A nanobody against Deinococcus glutaredoxin 2

The starting design was a 116-residue nanobody that sat against a helical face of Deinococcus glutaredoxin 2 and the loops beside it. All structures here were modelled, and every effect on binding is a prediction drawn from them rather than a measurement.

Target sequence: MTDSAAAPLPSTPLIPVFYTRASCKLCQQAEALLRAWEVPFQRVDIAGDEDLIARYGHHVPVLTLPLPGGERTLHRGPLTRSSLPALQLRLIRLRRELSSAPRQLH

Starting nanobody: QVQLVESGGGLVQPGGRLRLSCAASGFRFSIYAMQWYRQSPGTERELVAAIFPGTGAKDYGDSVKGRFTISRDNAKTTVYLEMNSLKPEDTATYYCSAAHWIREYWGRGTQVTVSS

Structure prediction before any mutation:
Amino acid sequence: MTDSAAAPLPSTPLIPVFYTRASCKLCQQAEALLRAWEVPFQRVDIAGDEDLIARYGHHVPVLTLPLPGGERTLHRGPLTRSSLPALQLRLIRLRRELSSAPRQLH
Amino acid sequence: QVQLVESGGGLVQPGGRLRLSCAASGFRFSIYAMQWYRQSPGTERELVAAIFPGTGAKDYGDSVKGRFTISRDNAKTTVYLEMNSLKPEDTATYYCSAAHWIREYWGRGTQVTVSS
């Protein structure tokens, strides 16, 4: 996160969470796409966490967004190049519906 | 250093037209959604238009649909707002915004005044 160039203060700590596991080729491909598109994310390997395995083990890769009302699933399963612009569009529209006007930069 | 510099605002009569530009630098423009917002004194900032990367999908605020057109030029790293059939209620400061996931940058704004 950079403060130079008048970066906005985060209104909430809304960094997407990327759930993955080591033996998942589709997860590796999804992670590479996220990095190529410069998507910030927190990586969480589900191995060794019984609750995460029960919740996501058959759905990885999974991308979520932590919100004040709870964690929201943005995407489950394989990502393609076309997935990322579509998810970005949904996120931006969601933020408009859930909150006030974006912060000003000066 | 990220910069968003709006231009093209001014004073115009009702029914007139203006074209706003926002020159962007300091970030990978082609993967950012570009947006126009506006704010009048005593009101909250509202969306005017957005244009998304990839498909080029567009969003418009209800009060401007059919009158305003957003477009972008990735080679010039510039987003535009064509404003037609201007009304006094369009009077506001217009802000350019760039958004990519949680990242969001804002310009300083350009004034548009629609008055007879």
């Amino acid at each position: 996160m950079t403060d130079s160039a008048a970066a906005p203060l985060p209104s909430t700590p809304l960094i997407p969470v990327f759930y993955t596991r080591a033996s998942c080729k589709l997860c590796q491909q999804a992670e590479a796409l996220l990095r190529a598109w410069e998507v910030p994310f927190q990586r969480v390997d589900i191995a060794g966490d019984e609750d995460l395995i029960a919740r996501y083990g058959h759905h990885v890769p999974v991308l979520t967004l932590p919100l004040p009302g709870g964690e929201r699933t943005l995407h489950r399963g394989p990502l393609t190049r076309s997935s990322l612009p579509a998810l970005q569009l949904r996120l931006i529209r969601l933020r408009r519906e859930l909150s006030s006007a974006p912060r000003q930069l000066h | 250093q990220v910069q968003l510099v709006e231009s093209g605002g001014g004073l115009v009569q009702p029914g007139g037209r203006l074209r706003l530009s926002c020159a962007a630098s300091g970030f990978r423009f082609s993967i950012y959604a570009m947006q126009w917002y506006r704010q009048s004194p005593g009101t909250e900032r509202e969306l005017v238009a957005a244009i998304f990367p990839g498909t080029g999908a567009k969003d418009y605020g209800d009060s401007v649909k059919g009158r305003f057109t957003i477009s972008r030029d990735n080679a010039k790293t510039t987003v535009y707002l064509e404003m037609n059939s201007l009304k006094p209620e369009d009077t506001a400061t217009y802000y350019c915004s760039a958004a990519h996931w949680i990242r969001e940058y804002w310009g300083r704004g350009t004034q548009v005044t629609v008055s007879s």

Numbering runs sequentially along each chain, not by an antibody scheme. The binder's CDR3 put Trp101 and Ile102 into a hydrophobic patch that included the target's Ile15, Val39, Pro40, Leu87 and Leu91. In CDR2, Phe52 rested on the target's Leu89 and Ile92, and Asp59 paired with its Arg93 and Arg96. CDR1 reached the target's Trp37, Glu38, Gln88 and Arg96. Each variant was made from the parent sequence, meaning the best design up to that point.

Aspartate in place of the binder's Glu104 was predicted to strengthen binding. Both acids formed a salt bridge with the target's Arg95, and the only other difference was that binder Pro53 left target Trp37. A shorter acid may pay less to be held still, though the contacts did not explain the gain. This variant became the parent sequence.

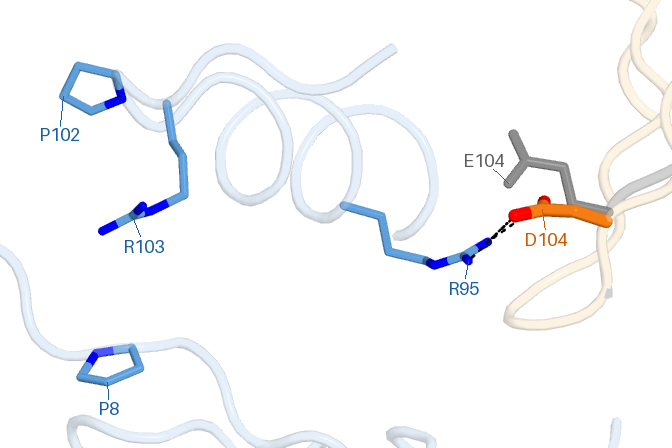
Aspartate in place of Glu104 near target Arg95, with the old side chain gray, the new one orange and target residues blue. Dashes in these pictures mark polar contacts in a single prediction; only those that persist from model to model count as bonds in the text.

With tyrosines in place of both His100 and Trp101 in CDR3, the variant was probably a stronger binder than its parent. Tyr100 kept histidine's hydrogen bond to the target's Trp37 backbone, dropped those to Glu38 and Gln88, and lay against Gln88 instead. Tyr101 covered less of the hydrophobic patch than tryptophan, giving up Pro16, Leu63 and a backbone bond to Arg95, but it hydrogen-bonded to the target's Leu84 backbone. Binder Arg28 also lost its salt bridge to target Glu38. Rings tipped with a hydroxyl may suit a greasy surface edged by exposed backbone, although neither mutation could be credited alone. Both were carried forward.

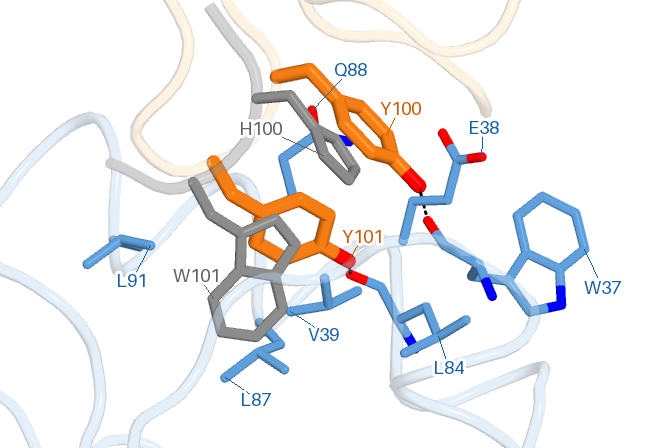
Tyrosines in place of His100 and Trp101, with target Trp37, Leu84, Leu87, Gln88 and Leu91.

With phenylalanine in place of Tyr100, predicted affinity fell sharply. The ring still touched the target's Gln88 and now met Glu38, but the hydrogen bond to the Trp37 backbone was gone. Since the two side chains differ only by a hydroxyl, that bond probably mattered a good deal.

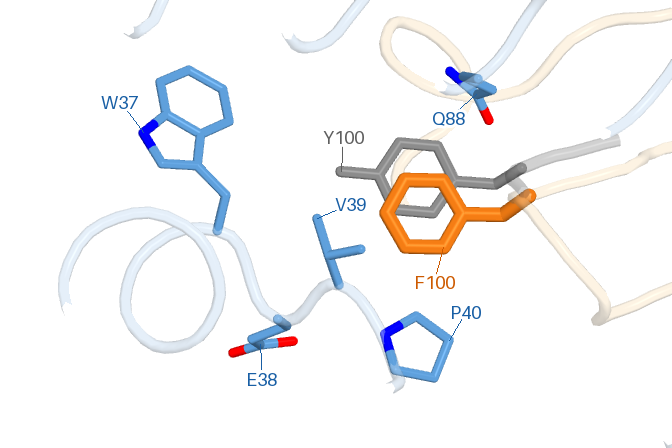
Phenylalanine in place of Tyr100, with target Trp37, Glu38 and Gln88.

Threonine in place of Ile31 with proline in place of Tyr32 underperformed the parent badly in the predictions. No reliable pose emerged. In the parent, these CDR1 residues both met the target's Gln88, Ile31 through a backbone hydrogen bond and Tyr32 only faintly. Proline restricts the backbone and may have distorted the loop, but its effect was not separated from threonine's.

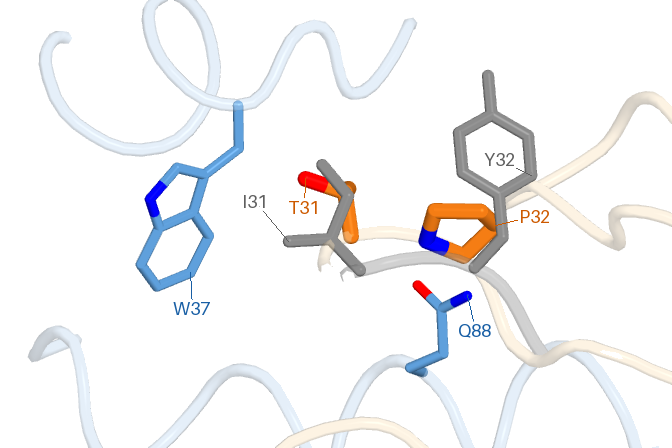
Threonine in place of Ile31 and proline in place of Tyr32, with target Trp37 and Gln88.

Tryptophan in place of Gln35 with phenylalanine in place of Tyr100 was a large predicted regression, and the complex could not be modelled with confidence. Binder Gln35 had hydrogen-bonded to the target's Arg96, a role for which tryptophan is poorly suited. Phe100 was already costly alone, so tryptophan's share remained unknown.

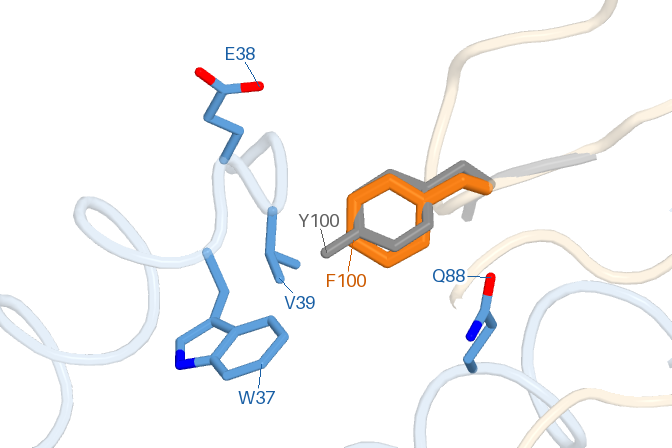
Phenylalanine in place of Tyr100, laid onto the parent's pose, with target Trp37, Glu38, Val39 and Gln88.

Glutamate in place of Asp59 in CDR2 was expected to weaken binding. Both salt bridges, to the target's Arg93 and Arg96, survived, so the contacts offered no explanation. The extra methylene may have made the same pairing more strained or more costly to hold in place.

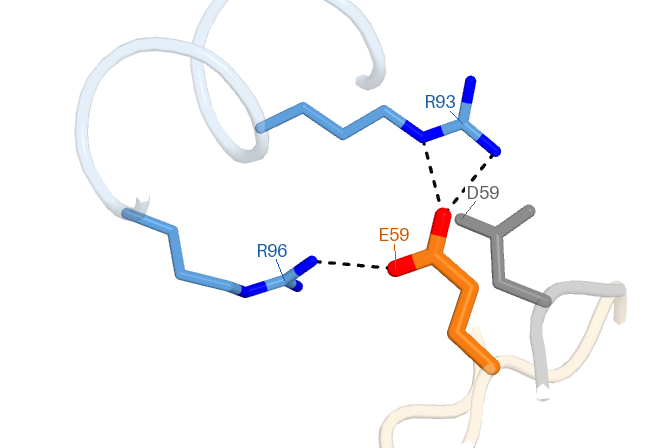
Glutamate in place of Asp59, with target Arg93 and Arg96.

Against the parent, the variant with valine in place of Phe52 and tryptophan in place of Tyr100 was probably a far weaker binder. It found no dependable pose. Valine offers much less surface to the target's Leu89 and Ile92, while tryptophan is bulkier than tyrosine and lacks the hydroxyl suited to the target's Trp37 backbone. Either could have been responsible.

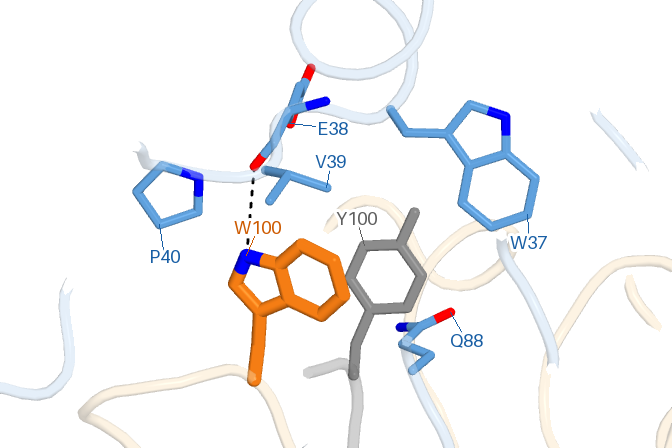
Tryptophan in place of Tyr100, with target Trp37, Glu38, Pro40 and Gln88.

With valine in place of Ile31 and tryptophan in place of Phe52, computed affinity dropped steeply. Trp52 kept the target's Leu89 and Ile92 and spread onto Arg93 and Arg96, while Val31 lost the backbone hydrogen bond to Gln88 and only grazed it. The larger ring may have crowded the arginines or eased CDR1 away. Whichever mutation was at fault, the wider contact did not make up for it.

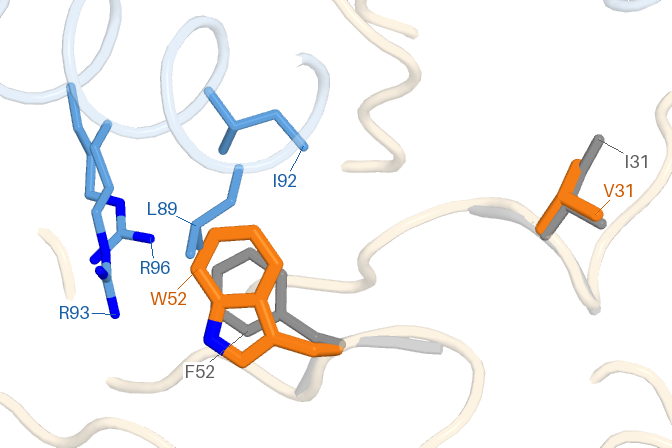
Valine in place of Ile31 and tryptophan in place of Phe52, with the parent laid onto the new pose, beside target Leu89, Ile92, Arg93 and Arg96.

Valine in place of Ala33, tyrosine in place of Phe52 and tryptophan in place of Ile102 together were predicted to underperform the parent. Val33 pressed on the target's Gln88 and Ile92, which alanine had only brushed, and Tyr52 added a hydrogen bond to Arg96. Trp102 left the target's Ile15 for Pro13 and Leu14, bonding to the Leu14 backbone. Binder Ala99 meanwhile lost touch with target Ile92, so the added bulk may have displaced existing packing.

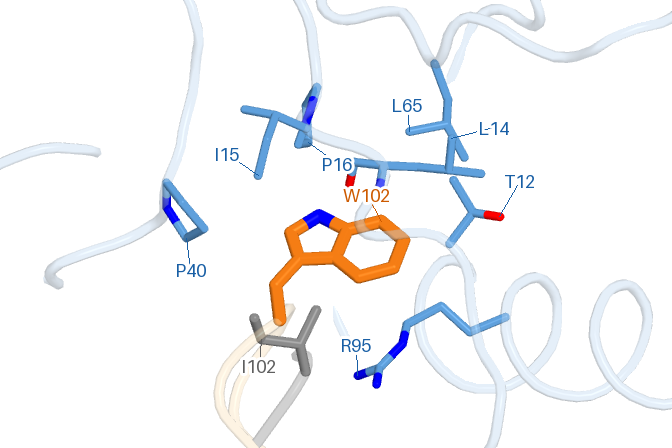
Tryptophan in place of Ile102, with target Leu14, Ile15, Pro40 and Arg95.

Glutamate in place of Asp59 with aspartate in place of Tyr101 was modelled as a severe regression, with no trustworthy pose. Glu59 had already been unfavorable alone. Asp101 probably added to the damage, since it offered a small charged group to the target's Val39, Pro40, Leu87 and Leu91 where an aromatic ring had been.

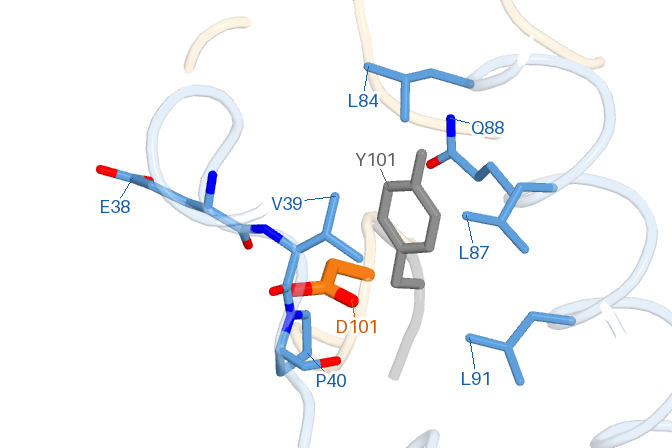
Aspartate in place of Tyr101, laid onto the parent's pose, with target Val39, Pro40, Leu87 and Leu91.

Valine in place of Ala33 with tyrosine in place of Phe52 was predicted to leave binding about as it was. Val33 met the target's Gln88 and Tyr52 again bonded to Arg96, but binder Ala99 lost target Ile92 and binder Ile102 lost target Arg95. Gains and losses seemed to cancel, and the parent was kept. The comparison also pointed to Trp102 as the liability when it had accompanied this pair.

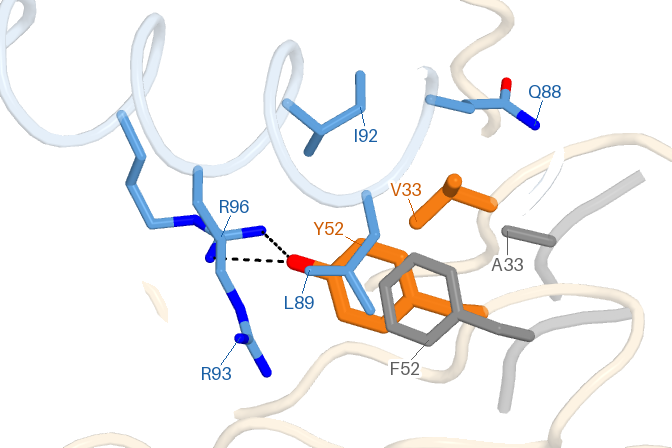
Valine in place of Ala33 and tyrosine in place of Phe52, with target Gln88, Leu89, Ile92 and Arg96.

With phenylalanine in place of Ala99 and glutamine in place of Ile102, the variant was probably much weaker than its parent. Phe99 extended from the target's Ile92 to Gln88 and Arg95, while Gln102 left Arg95 and reached Pro13 and Leu14. The contacts did not account for so large a loss. A big ring may have wedged CDR3 out of position, or a long polar side chain may have suited the target's Ile15 and Pro40 poorly.

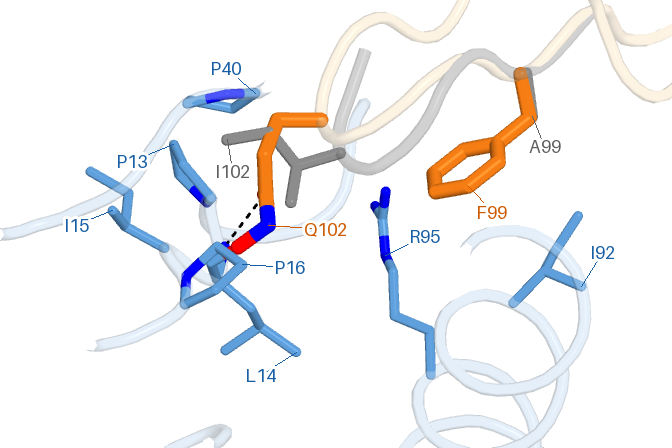
Phenylalanine in place of Ala99 and glutamine in place of Ile102, with the parent laid onto the new pose, beside target Ile15, Pro40, Ile92 and Arg95.

With asparagine in place of Tyr32 and aspartate in place of Phe52, expected affinity decreased greatly. The binder shifted on the target, Asn32 made no lasting contact, and Asp52 kept the target's Leu89 but lost Ile92. A carboxylate is a poor partner for these aliphatic side chains and was a plausible cause, though it was not tested alone.

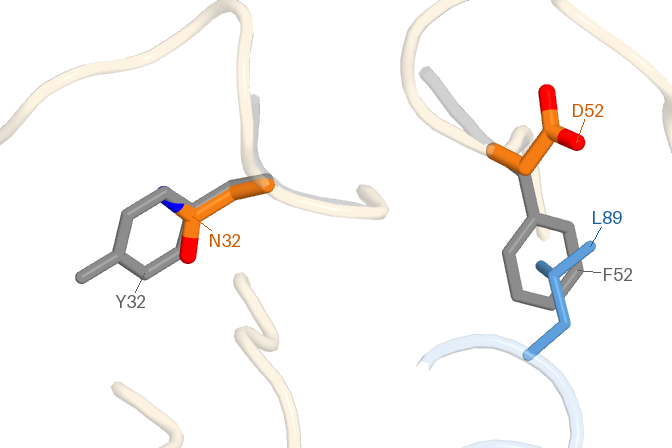
Asparagine in place of Tyr32 and aspartate in place of Phe52, with the parent laid onto the new pose, beside target Leu89.

Threonine in place of Asp59, phenylalanine in place of Tyr100 and methionine in place of Tyr101 fell far short of the parent in predicted binding. The model could not settle on a pose. The mutations removed the charge facing the target's Arg93 and Arg96 and the hydroxyls facing its Trp37 and Leu84 backbone, too much at once to apportion blame.

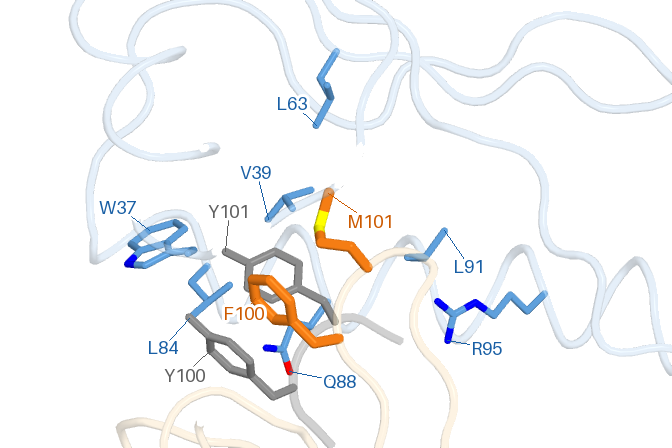
Phenylalanine in place of Tyr100 and methionine in place of Tyr101, with target Trp37, Leu84, Gln88 and Leu91.

Arginine in place of Tyr100 was a major step back in computed binding. It kept a hydrogen bond to the target's Trp37 backbone but no longer lay against Gln88, and neighboring binder Tyr101 lost its bond to target Leu84. Read alongside phenylalanine, this suggested that the position needed both a hydrogen-bond donor and a ring.

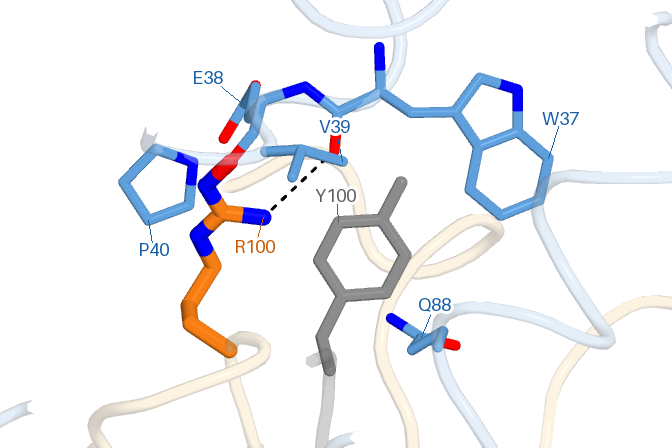
Arginine in place of Tyr100, with target Trp37, Glu38 and Gln88.

Lysine in place of the binder's Arg103 was expected to leave binding essentially unchanged. Both residues only skimmed the target's Glu38, so the swap conserved the charge at a position that probably contributed little. The parent was kept.

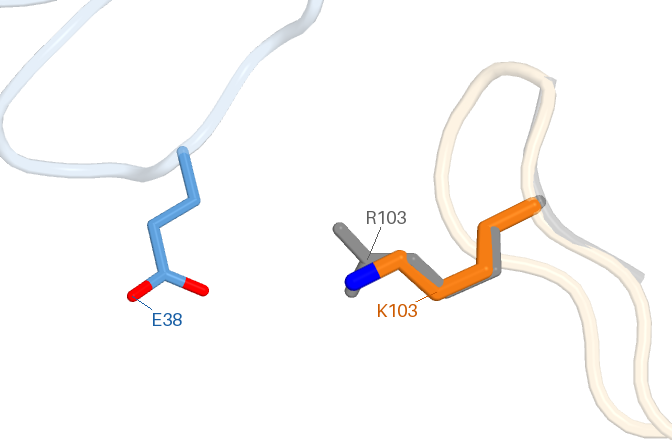
Lysine in place of Arg103, with target Glu38.

With valine in place of Ala99, threonine in place of Ile102 and histidine in place of Arg103, the variant was probably a stronger binder than its parent. Val99 still rested on the target's Ile92, Thr102 kept Ile15, Pro40 and Arg95, and His103 made no consistent contact. Binder Arg28 met target Trp37 but came near the like-charged Arg81, and binder Asp104 lost its salt bridge to target Arg95. These contacts did not explain the gain. Compact branched residues may have fitted or steadied CDR3 better, but no mutation was isolated. All three were carried forward.

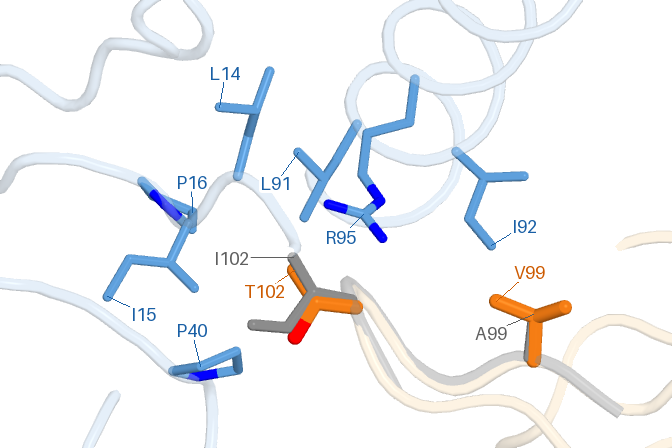
Valine in place of Ala99 and threonine in place of Ile102, with target Ile15, Pro40, Ile92 and Arg95.

With glycine in place of Asp59, predicted affinity fell heavily, and no convincing pose remained. Glycine has no side chain to pair with the target's Arg93 and Arg96, and it may also loosen the backbone. Together with the glutamate result, this suggested that both charge and reach mattered here.

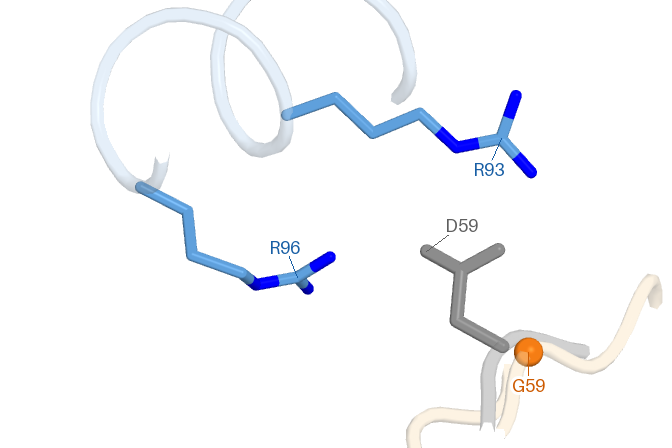
Glycine in place of Asp59, laid onto the parent's pose, with target Arg93 and Arg96.

The best design overall carried Val99, Tyr100, Tyr101, Thr102, His103 and Asp104, all in CDR3. It had a confidently modelled interface and was predicted to bind far better than the starting design.

Final nanobody: QVQLVESGGGLVQPGGRLRLSCAASGFRFSIYAMQWYRQSPGTERELVAAIFPGTGAKDYGDSVKGRFTISRDNAKTTVYLEMNSLKPEDTATYYCSAVYYTHDYWGRGTQVTVSS

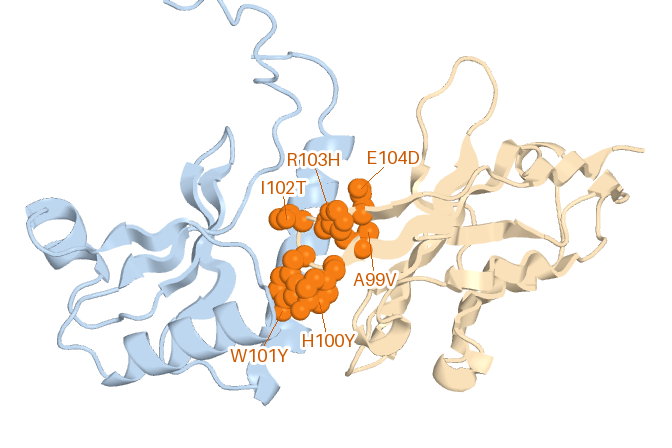
The final complex, with the target pale blue, the binder pale orange and side chains that differ from the start as orange spheres.

For this target, the predictions favored a binder anchored by aspartate at 59, facing the target's Arg93 and Arg96, and tyrosine at 100, bonding to its Trp37 backbone. Tyrosine at 101 suited the hydrophobic patch and the Leu84 backbone beyond it, and phenylalanine or tyrosine at 52 suited Leu89 and Ile92. Compact residues served at 99 and 102, while 103 appeared tolerant. Binder Ile31 and Gln35 held their bonds to target Gln88 and Arg96, though neither was changed alone.

The predictions argued against lengthening or removing the acid at 59, taking the ring or hydroxyl from 100, and putting tryptophan at 102. On evidence from combined mutations only, they also disfavored acids at 52 or 101, proline at 32 and large rings at 99. Extra contacts gained through bulk brought no predicted benefit.